Editing a nanobody against a plant PRELI/MSF1 protein

A tyrosine stands out on a strand near the start of the target, a PRELI/MSF1 domain-containing protein from a flowering plant. This strand and a neighbouring helix form the site facing the nanobody.

Target sequence: MVRAYSQEHTYKHPWERVTSASWRKFADPENKRILSHILEVDTLNHKLDSISGRLYTTRAITIHAPGPWFLRKIIRQDICHCVESTVVDAQSRSMQLSTRNISLEKYIEVEEKIRYDPHPDNPKLWTVCKQETSIRIKPLSALASMAEKIEQKCVDKFQANSAKGREVMERMCKYLEAESRGISA

Starting nanobody: QVQLVESGGGLVQAGGSLRLSCAASGATFSELAMTWFRQAPGKEREFVAAVSKDGNTTTYLPSVKGRFTISRDNAKNTVYLQMSSLKPEDTAVYYCGGSEEDYIPSEDKYPYWGQGTQVTVSS

Predicted structure:
Amino acid sequence: MVRAYSQEHTYKHPWERVTSASWRKFADPENKRILSHILEVDTLNHKLDSISGRLYTTRAITIHAPGPWFLRKIIRQDICHCVESTVVDAQSRSMQLSTRNISLEKYIEVEEKIRYDPHPDNPKLWTVCKQETSIRIKPLSALASMAEKIEQKCVDKFQANSAKGREVMERMCKYLEAESRGISA
Amino acid sequence: QVQLVESGGGLVQAGGSLRLSCAASGATFSELAMTWFRQAPGKEREFVAAVSKDGNTTTYLPSVKGRFTISRDNAKNTVYLQMSSLKPEDTAVYYCGGSEEDYIPSEDKYPYWGQGTQVTVSS
């Protein structure tokens, strides 16, 4: 079964500030406390396409993702590895991220697509973030008969972690705003 | 305690529009995240849309995205669901829910619910 949903969030900050916050969010110590489920972020590739002017980045993200106790008897590790692919086009002011798990794929597929664009109502000062998420328990796994319950718990956990991500982004945007005005955060 | 009252349901032809309202009382409305769920006969409740306390985060079921818009008016203690391009499969009882937690398509995270308003879309 697949659970899918779309989220939209308005950052009342310019696109350039929001995309800078996205790049810097994992470096700040307070953000690391808020995002304690993220254990490691490694940039695997960072490539400018000279023809299009687009910047492509691939990151590996290691996540502490313990399941309910009954899943641990089947899934013996608490660690999930994900790959994030990012495309930034500064000319068109668009940033797109696509994330999927590459571990535990026998049991669960999680896909997340995020884009940041200038907000249509205030494109100079605001940014809209649009997120598409899908979560699927594999039907041939030993857990298929419990898939709805497991999917719901994964949705709850994912939504909680997404909210922490938005909190970190809002915090980073405030910090960068203060920095641009010469005010210490 | 917290009371949520839905209104605005009715019968509408496919392709038509309706605006649902949910008035809240008995709580500080600006501290509630608000949601709409729906339940068709013989089916479980299905998440439709949610809006955060500050109005800056919205979440939609993909099948309604682009057709439905959730919004809130904190001065009137009211959340709205503007529905357009309605389809027969949108026929259901629509429930308004509220929570002090911000984010959530999950029904069990909303302790406050209204009694529902019927939406019927004829072909």

All structures and binding changes here are a computer's predictions, not measurements. Numbering runs sequentially along each chain rather than by an antibody scheme. Edited residues are the nanobody's, and the residues they contact are the target's. Each mutant is made from and compared with the current lead, initially the starting nanobody.

1. Q: Tyr103 in CDR3 rests against the target's Gln159 and Ala160. What does Tyr103Gln do?
A: The modelled interface is about as good as before, and the edit is not kept. Glutamine only grazes Gln159, so the ring's packing seems to contribute little.

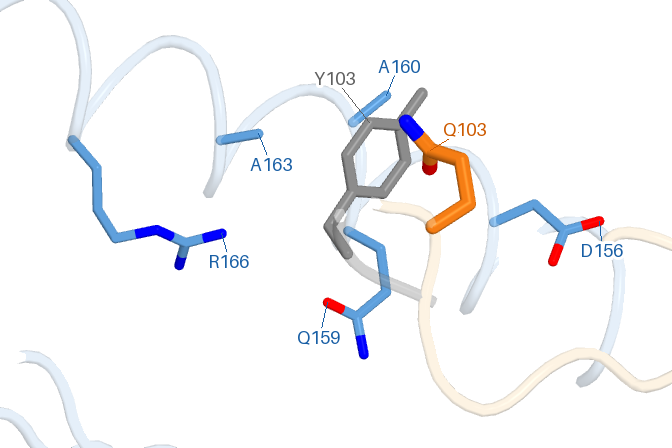
Tyr103Gln near the target's Gln159 and Ala160, with the old side chain gray, the new one orange and target residues blue. Dashes in these pictures mark polar contacts in a single prediction; the text goes by what most predictions agree on, which may be fewer bonds.

2. Q: Thr57 in CDR2 hydrogen-bonds to His9 and leans on Arg166, Tyr103 meets Gln159 and Ala160, and Ser106 in CDR3 hydrogen-bonds to Gln152 and Asp156. How does Thr57Lys + Tyr103Thr + Ser106Asp fare?
A: It is predicted to destabilize the complex severely and is dropped. No reliable binding arrangement emerges. Like charges may be responsible, with lysine near Arg166 and aspartate near Asp156.

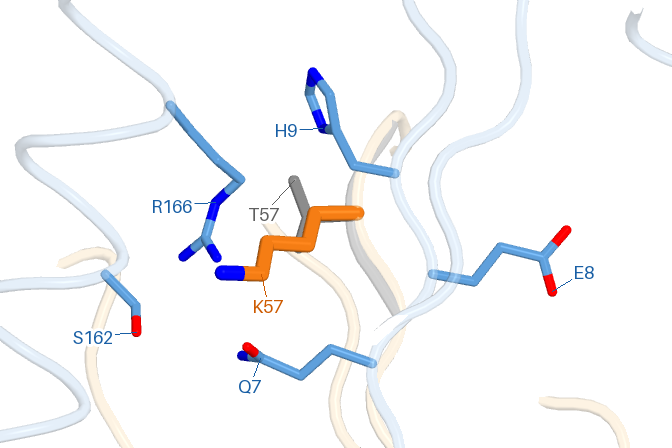
Thr57Lys near the target's His9 and Arg166, overlaid on the earlier design's pose.

3. Q: Thr57 bonds to His9, Thr59 in CDR2 touches Tyr5 and bonds to Gln7, and Asp108 in CDR3 lies near the like-charged Asp156. What follows from Thr57Ile + Thr59Arg + Asp108Gln?
A: The modelled interface deteriorates sharply, and the nanobody cannot be placed with confidence. The mutant is discarded. Losing both threonine hydroxyls may outweigh any relief of charge repulsion.

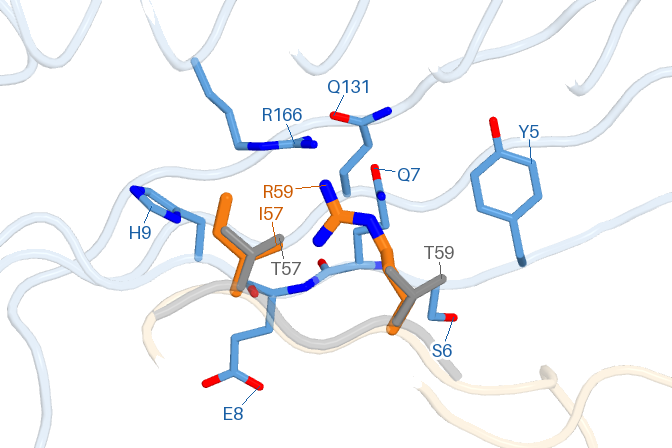
Thr59Arg and Thr57Ile near the target's Tyr5, Gln7 and His9, overlaid on the earlier design's pose.

4. Q: Thr58 in CDR2 pairs backbone to backbone with Glu8. What about Thr58Leu?
A: This edit is predicted to stabilize the complex, and the mutant becomes the current lead. Leucine makes the same backbone hydrogen bond and adds no contact, so the contacts leave the gain unexplained.

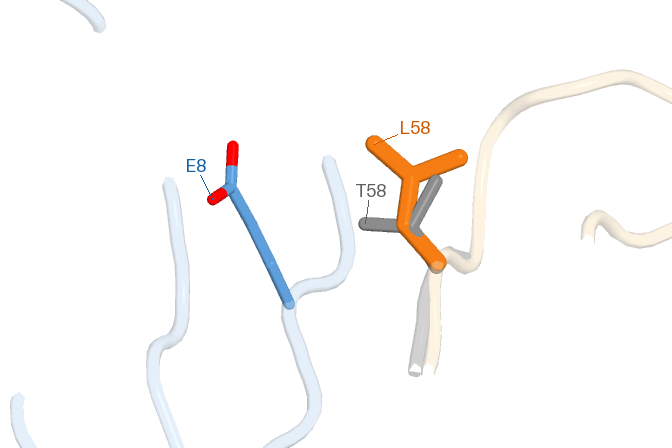
Thr58Leu beside the target's Glu8.

5. Q: In the current lead's CDR3, Tyr103 brushes Gln159 and Ala163, Ile104 brushes Asp156 and Gln159, and Pro105 rests on Gln159. What does Tyr103Asp + Ile104Gly + Pro105Ile do?
A: The modelled interface improves, and all three edits carry forward. Ile105 settles against Tyr5 and Val155, while Asp103 skims Gln7 and Arg166 and Gly104 skims Gln159. A hydrophobic bridge from strand to helix is a plausible cause, though the edits share the credit.

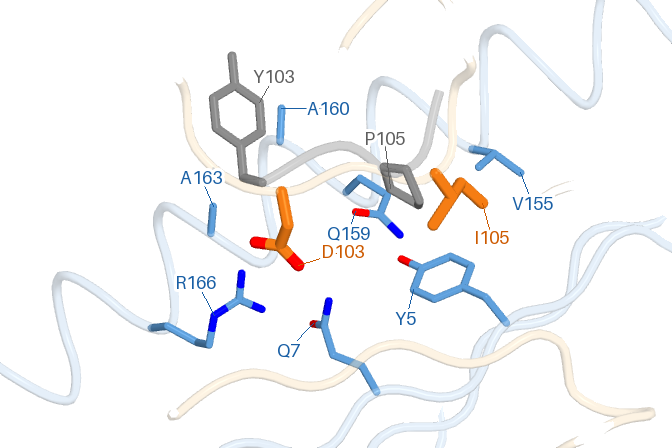
Pro105Ile and Tyr103Asp among the target's Tyr5, Val155, Gln159 and Arg166.

6. Q: Thr59 touches Tyr5 and Gln7 and bonds to the latter, while Ile105 sits against Tyr5 and Val155. How does Thr59Ser + Ile105Arg compare?
A: The pair is predicted to diminish binding and is set aside. Serine keeps the hydrogen bond but loses the packing. Arginine contacts Tyr5 and forms hydrogen bonds with Ala4's backbone and with Gln159, yet leaves Val155. The new bonds apparently cannot repay the lost nonpolar contact.

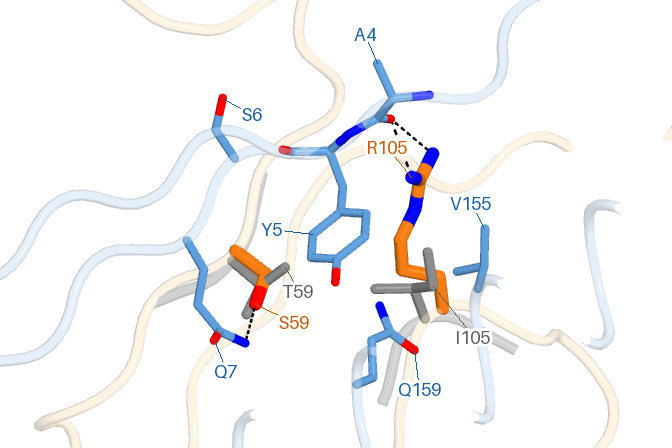
Ile105Arg and Thr59Ser near the target's Ala4, Tyr5, Gln7 and Val155.

7. Q: Asn56 in CDR2 bonds through its backbone to His9 and Thr10, Leu58 pairs with Glu8, and Asp103 skims Gln7 and Arg166. What comes of Asn56Asp + Leu58Ile + Asp103Phe?
A: The modelled interface deteriorates, so the current lead stays. The backbone bonds survive, Asp56 gains a salt bridge to Lys12, and the nanobody's Ile105 adds a backbone bond to Gln159. Phe103 only grazes Gln7. These contacts do not account for the decline.

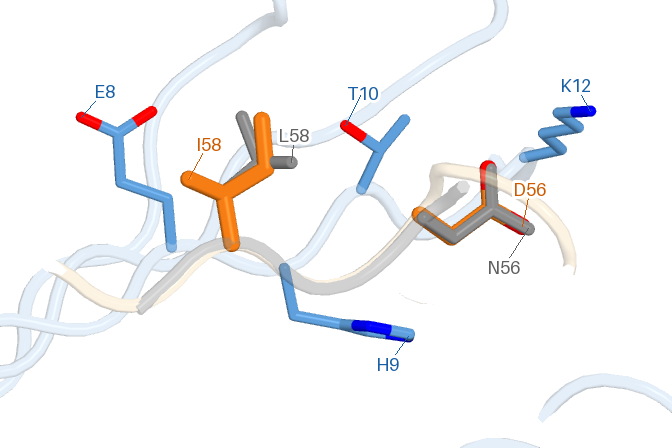
Asn56Asp and Leu58Ile along the target's Glu8, His9, Thr10 and Lys12.

8. Q: Ile105 lies against Tyr5 and Val155. What happens with Ile105Glu?
A: It is predicted to diminish binding greatly and is not kept. Glutamate touches Tyr5 and hydrogen-bonds to Gln159 through both backbone and side chain, but loses Val155. A charged group probably suits this nonpolar patch poorly.

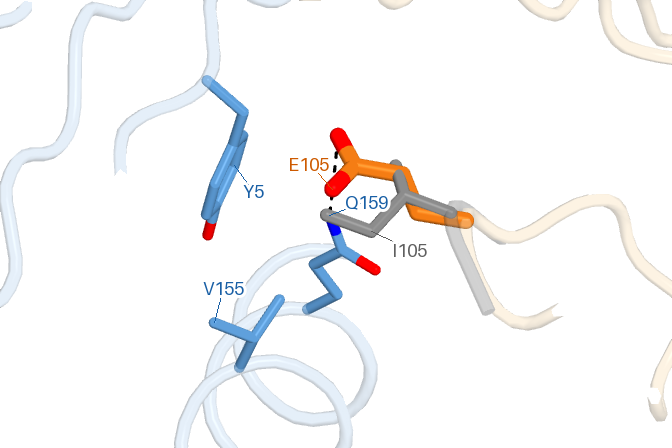
Ile105Glu among the target's Tyr5, Val155 and Gln159.

9. Q: Thr57 bonds to His9 and touches Gln7 and Arg166, while Gly104 skims Gln159. What is the effect of Thr57Val + Gly104Glu?
A: A large destabilization of the complex is predicted, with no dependable placement, and the mutant is dropped. Valine has threonine's shape without its hydroxyl, so the His9 bond may matter, although glutamate could also disturb CDR3.

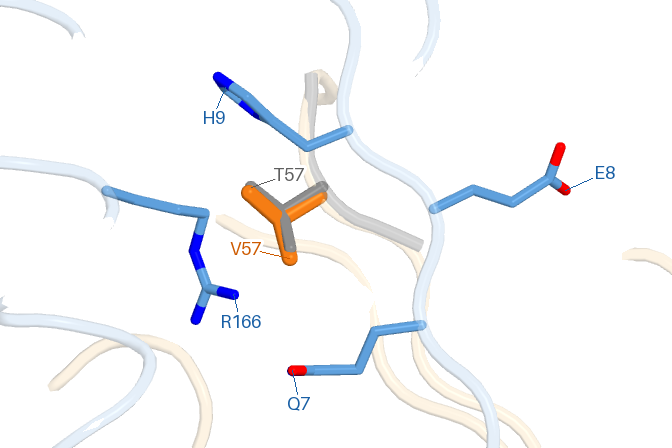
Thr57Val near the target's Gln7, His9 and Arg166.

10. Q: Asn56 holds His9 and Thr10 through its backbone. What does Asn56Ala change?
A: Predicted binding is essentially unchanged, and asparagine stays. Alanine keeps the same bonds, suggesting that the side chain is dispensable. Elsewhere in the nanobody, Ile105 gains a backbone bond to Gln159 and Thr57 loses touch with Gln7.

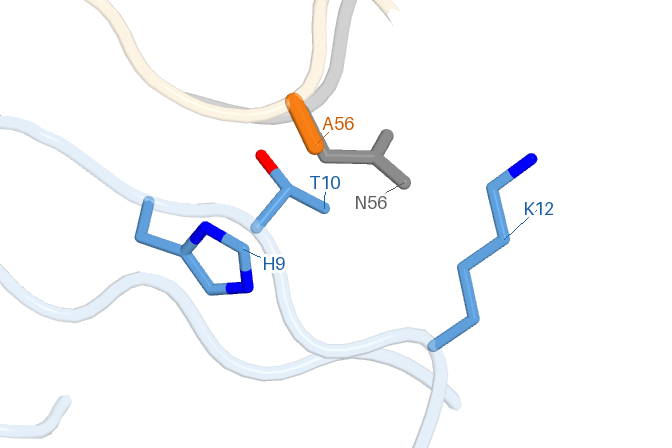
Asn56Ala beside the target's His9, Thr10 and Lys12.

11. Q: Thr59 contacts Tyr5 and bonds to Gln7, and Gly104 lies lightly against Gln159. How does Thr59Pro + Gly104Lys do?
A: The modelled interface deteriorates badly, leaving the nanobody's position uncertain, and neither edit is kept. Proline removes the hydroxyl and may distort the paired strand, while lysine may restrict CDR3.

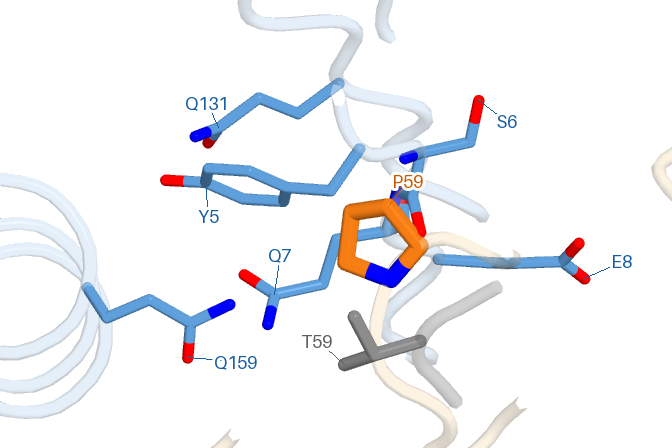
Thr59Pro near the target's Tyr5, Ser6 and Gln7, overlaid on the earlier design's pose.

12. Q: Thr57 bonds to His9, and Leu58 pairs with the backbone of Glu8. What results from Thr57Val + Leu58Pro?
A: This mutant is predicted to destabilize the complex heavily and is discarded. No trustworthy arrangement is found. Proline lacks the backbone NH used in strand pairing and valine lacks a hydroxyl, so either could be responsible.

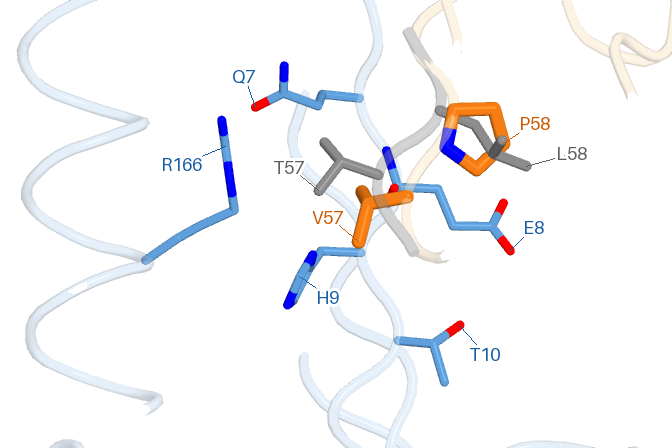
Thr57Val and Leu58Pro near the target's Glu8 and His9, overlaid on the earlier design's pose.

13. Q: Ser106 hydrogen-bonds to Gln152 and Asp156, while Asp108 has no consistent partner. Where does Ser106Met + Asp108Ser lead?
A: The pair is predicted to boost binding, and this mutant becomes the current lead. Met106 lies against Arg3, Gln152 and Val155, and Ser108 bonds to Gln152. The nanobody's Ile105 gains a backbone bond to Gln159, while its Thr57 leaves Arg166. Wider nonpolar coverage and one less acid near Asp156 may both help.

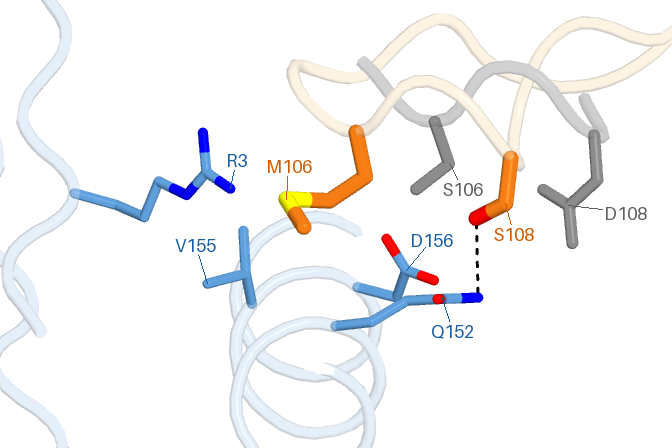
Ser106Met and Asp108Ser near the target's Arg3, Gln152, Val155 and Asp156.

14. Q: Leu58 pairs with Glu8, and Gly104 just reaches Gln159. What does Leu58Thr + Gly104Trp bring?
A: The modelled interface deteriorates, and the current lead stands. Thr58 keeps the backbone bond, and Trp104 presses against Gln159. Undoing the helpful Thr58Leu edit could explain the loss, so tryptophan's own effect is unclear.

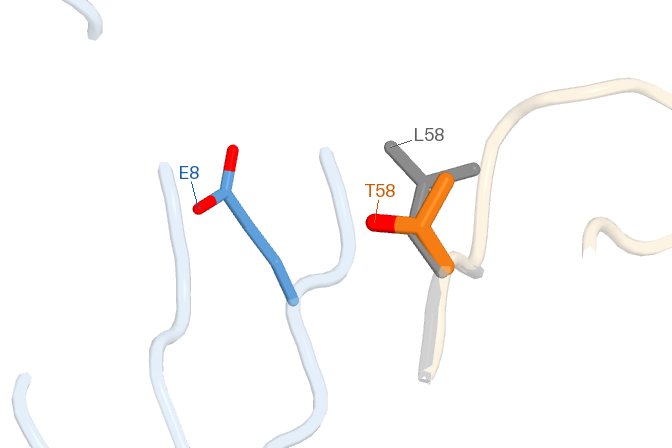
Leu58Thr beside the target's Glu8.

15. Q: Asn56 makes backbone bonds to His9 and Thr10. How does Asn56Gln compare?
A: The modelled interface holds roughly level, and the edit is not adopted. Those bonds persist, although the nanobody's Lys65 loses its salt bridge to Glu132. As with alanine, the backbone seems to do the work.

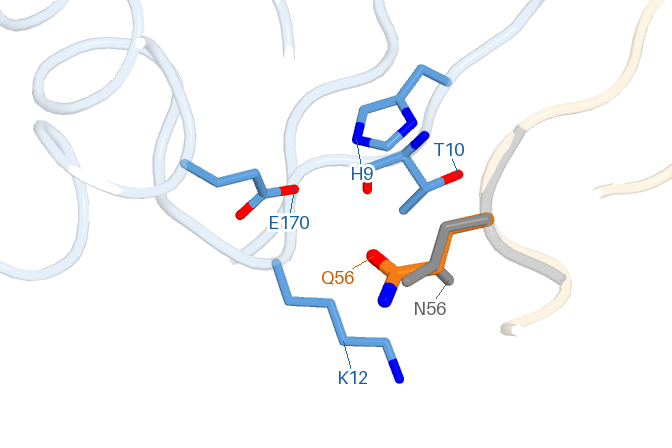
Asn56Gln near the target's His9, Thr10 and Lys12.

16. Q: Asn56 bonds to His9 and Thr10, Leu58 pairs with Glu8, and Ile105 now touches Arg3, Tyr5, Val155 and Gln159. What does Asn56Lys + Leu58Ile + Ile105Met do?
A: It is predicted to diminish binding steeply and is dropped. The backbone bonds remain, Lys56 touches His9 and forms a salt bridge with Glu170, and the nanobody's Thr57 regains Arg166. However, Met105 and its neighbour Met106 both lose Arg3 and Val155, and Ser108 loses its Gln152 bond. This loosening of CDR3 likely outweighs the gains.

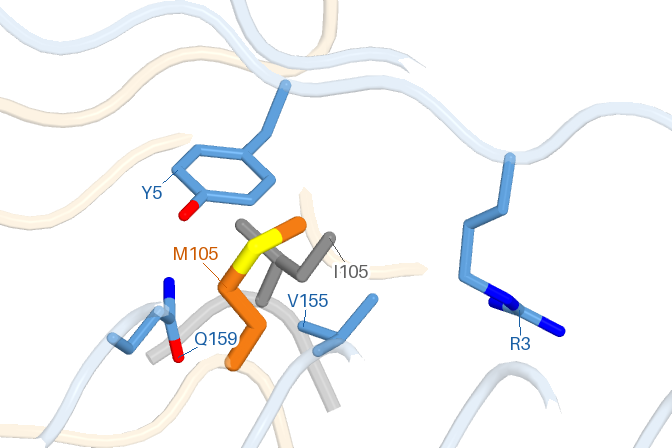
Ile105Met among the target's Arg3, Tyr5, Val155 and Gln159.

The best design is mutant 13, carrying Thr58Leu + Tyr103Asp + Ile104Gly + Pro105Ile + Ser106Met + Asp108Ser. It is predicted to bind far better than the starting nanobody, with a confidently modelled interface.

Final nanobody: QVQLVESGGGLVQAGGSLRLSCAASGATFSELAMTWFRQAPGKEREFVAAVSKDGNTLTYLPSVKGRFTISRDNAKNTVYLQMSSLKPEDTAVYYCGGSEEDDGIMESKYPYWGQGTQVTVSS

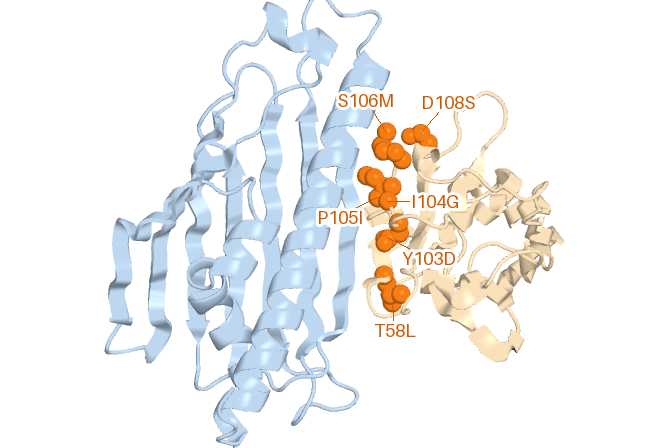
The final complex, with the target pale blue, the nanobody pale orange and side chains that differ from the start as orange spheres.

What does this target want from a binder? The predictions favor backbone pairing from nanobody positions 56, 58 and 60 to the target's Thr10, Glu8 and Ser6. Position 56 tolerates alanine or glutamine, while 58 does best with leucine. Threonines at 57 and 59 supply hydrogen bonds to His9 and Gln7, and every mutant replacing either fares worse, though always alongside other edits. In the framework, Pro62 rests on the target's Ala4 and Tyr5, and Lys65 pairs with its Glu132.

In CDR3, the predictions favor isoleucine at 105 and methionine at 106, together covering the target's Arg3, Tyr5 and Val155, with a small neutral hydrogen-bonding residue at 108 for Gln152. Position 103 needs no aromatic ring, and glycine is the best-supported choice at 104. They disfavor charge at 105, most clearly glutamate, and probably proline in the paired strand. Extra salt bridges or hydrogen bonds appear to be a poor trade for the packing around Val155.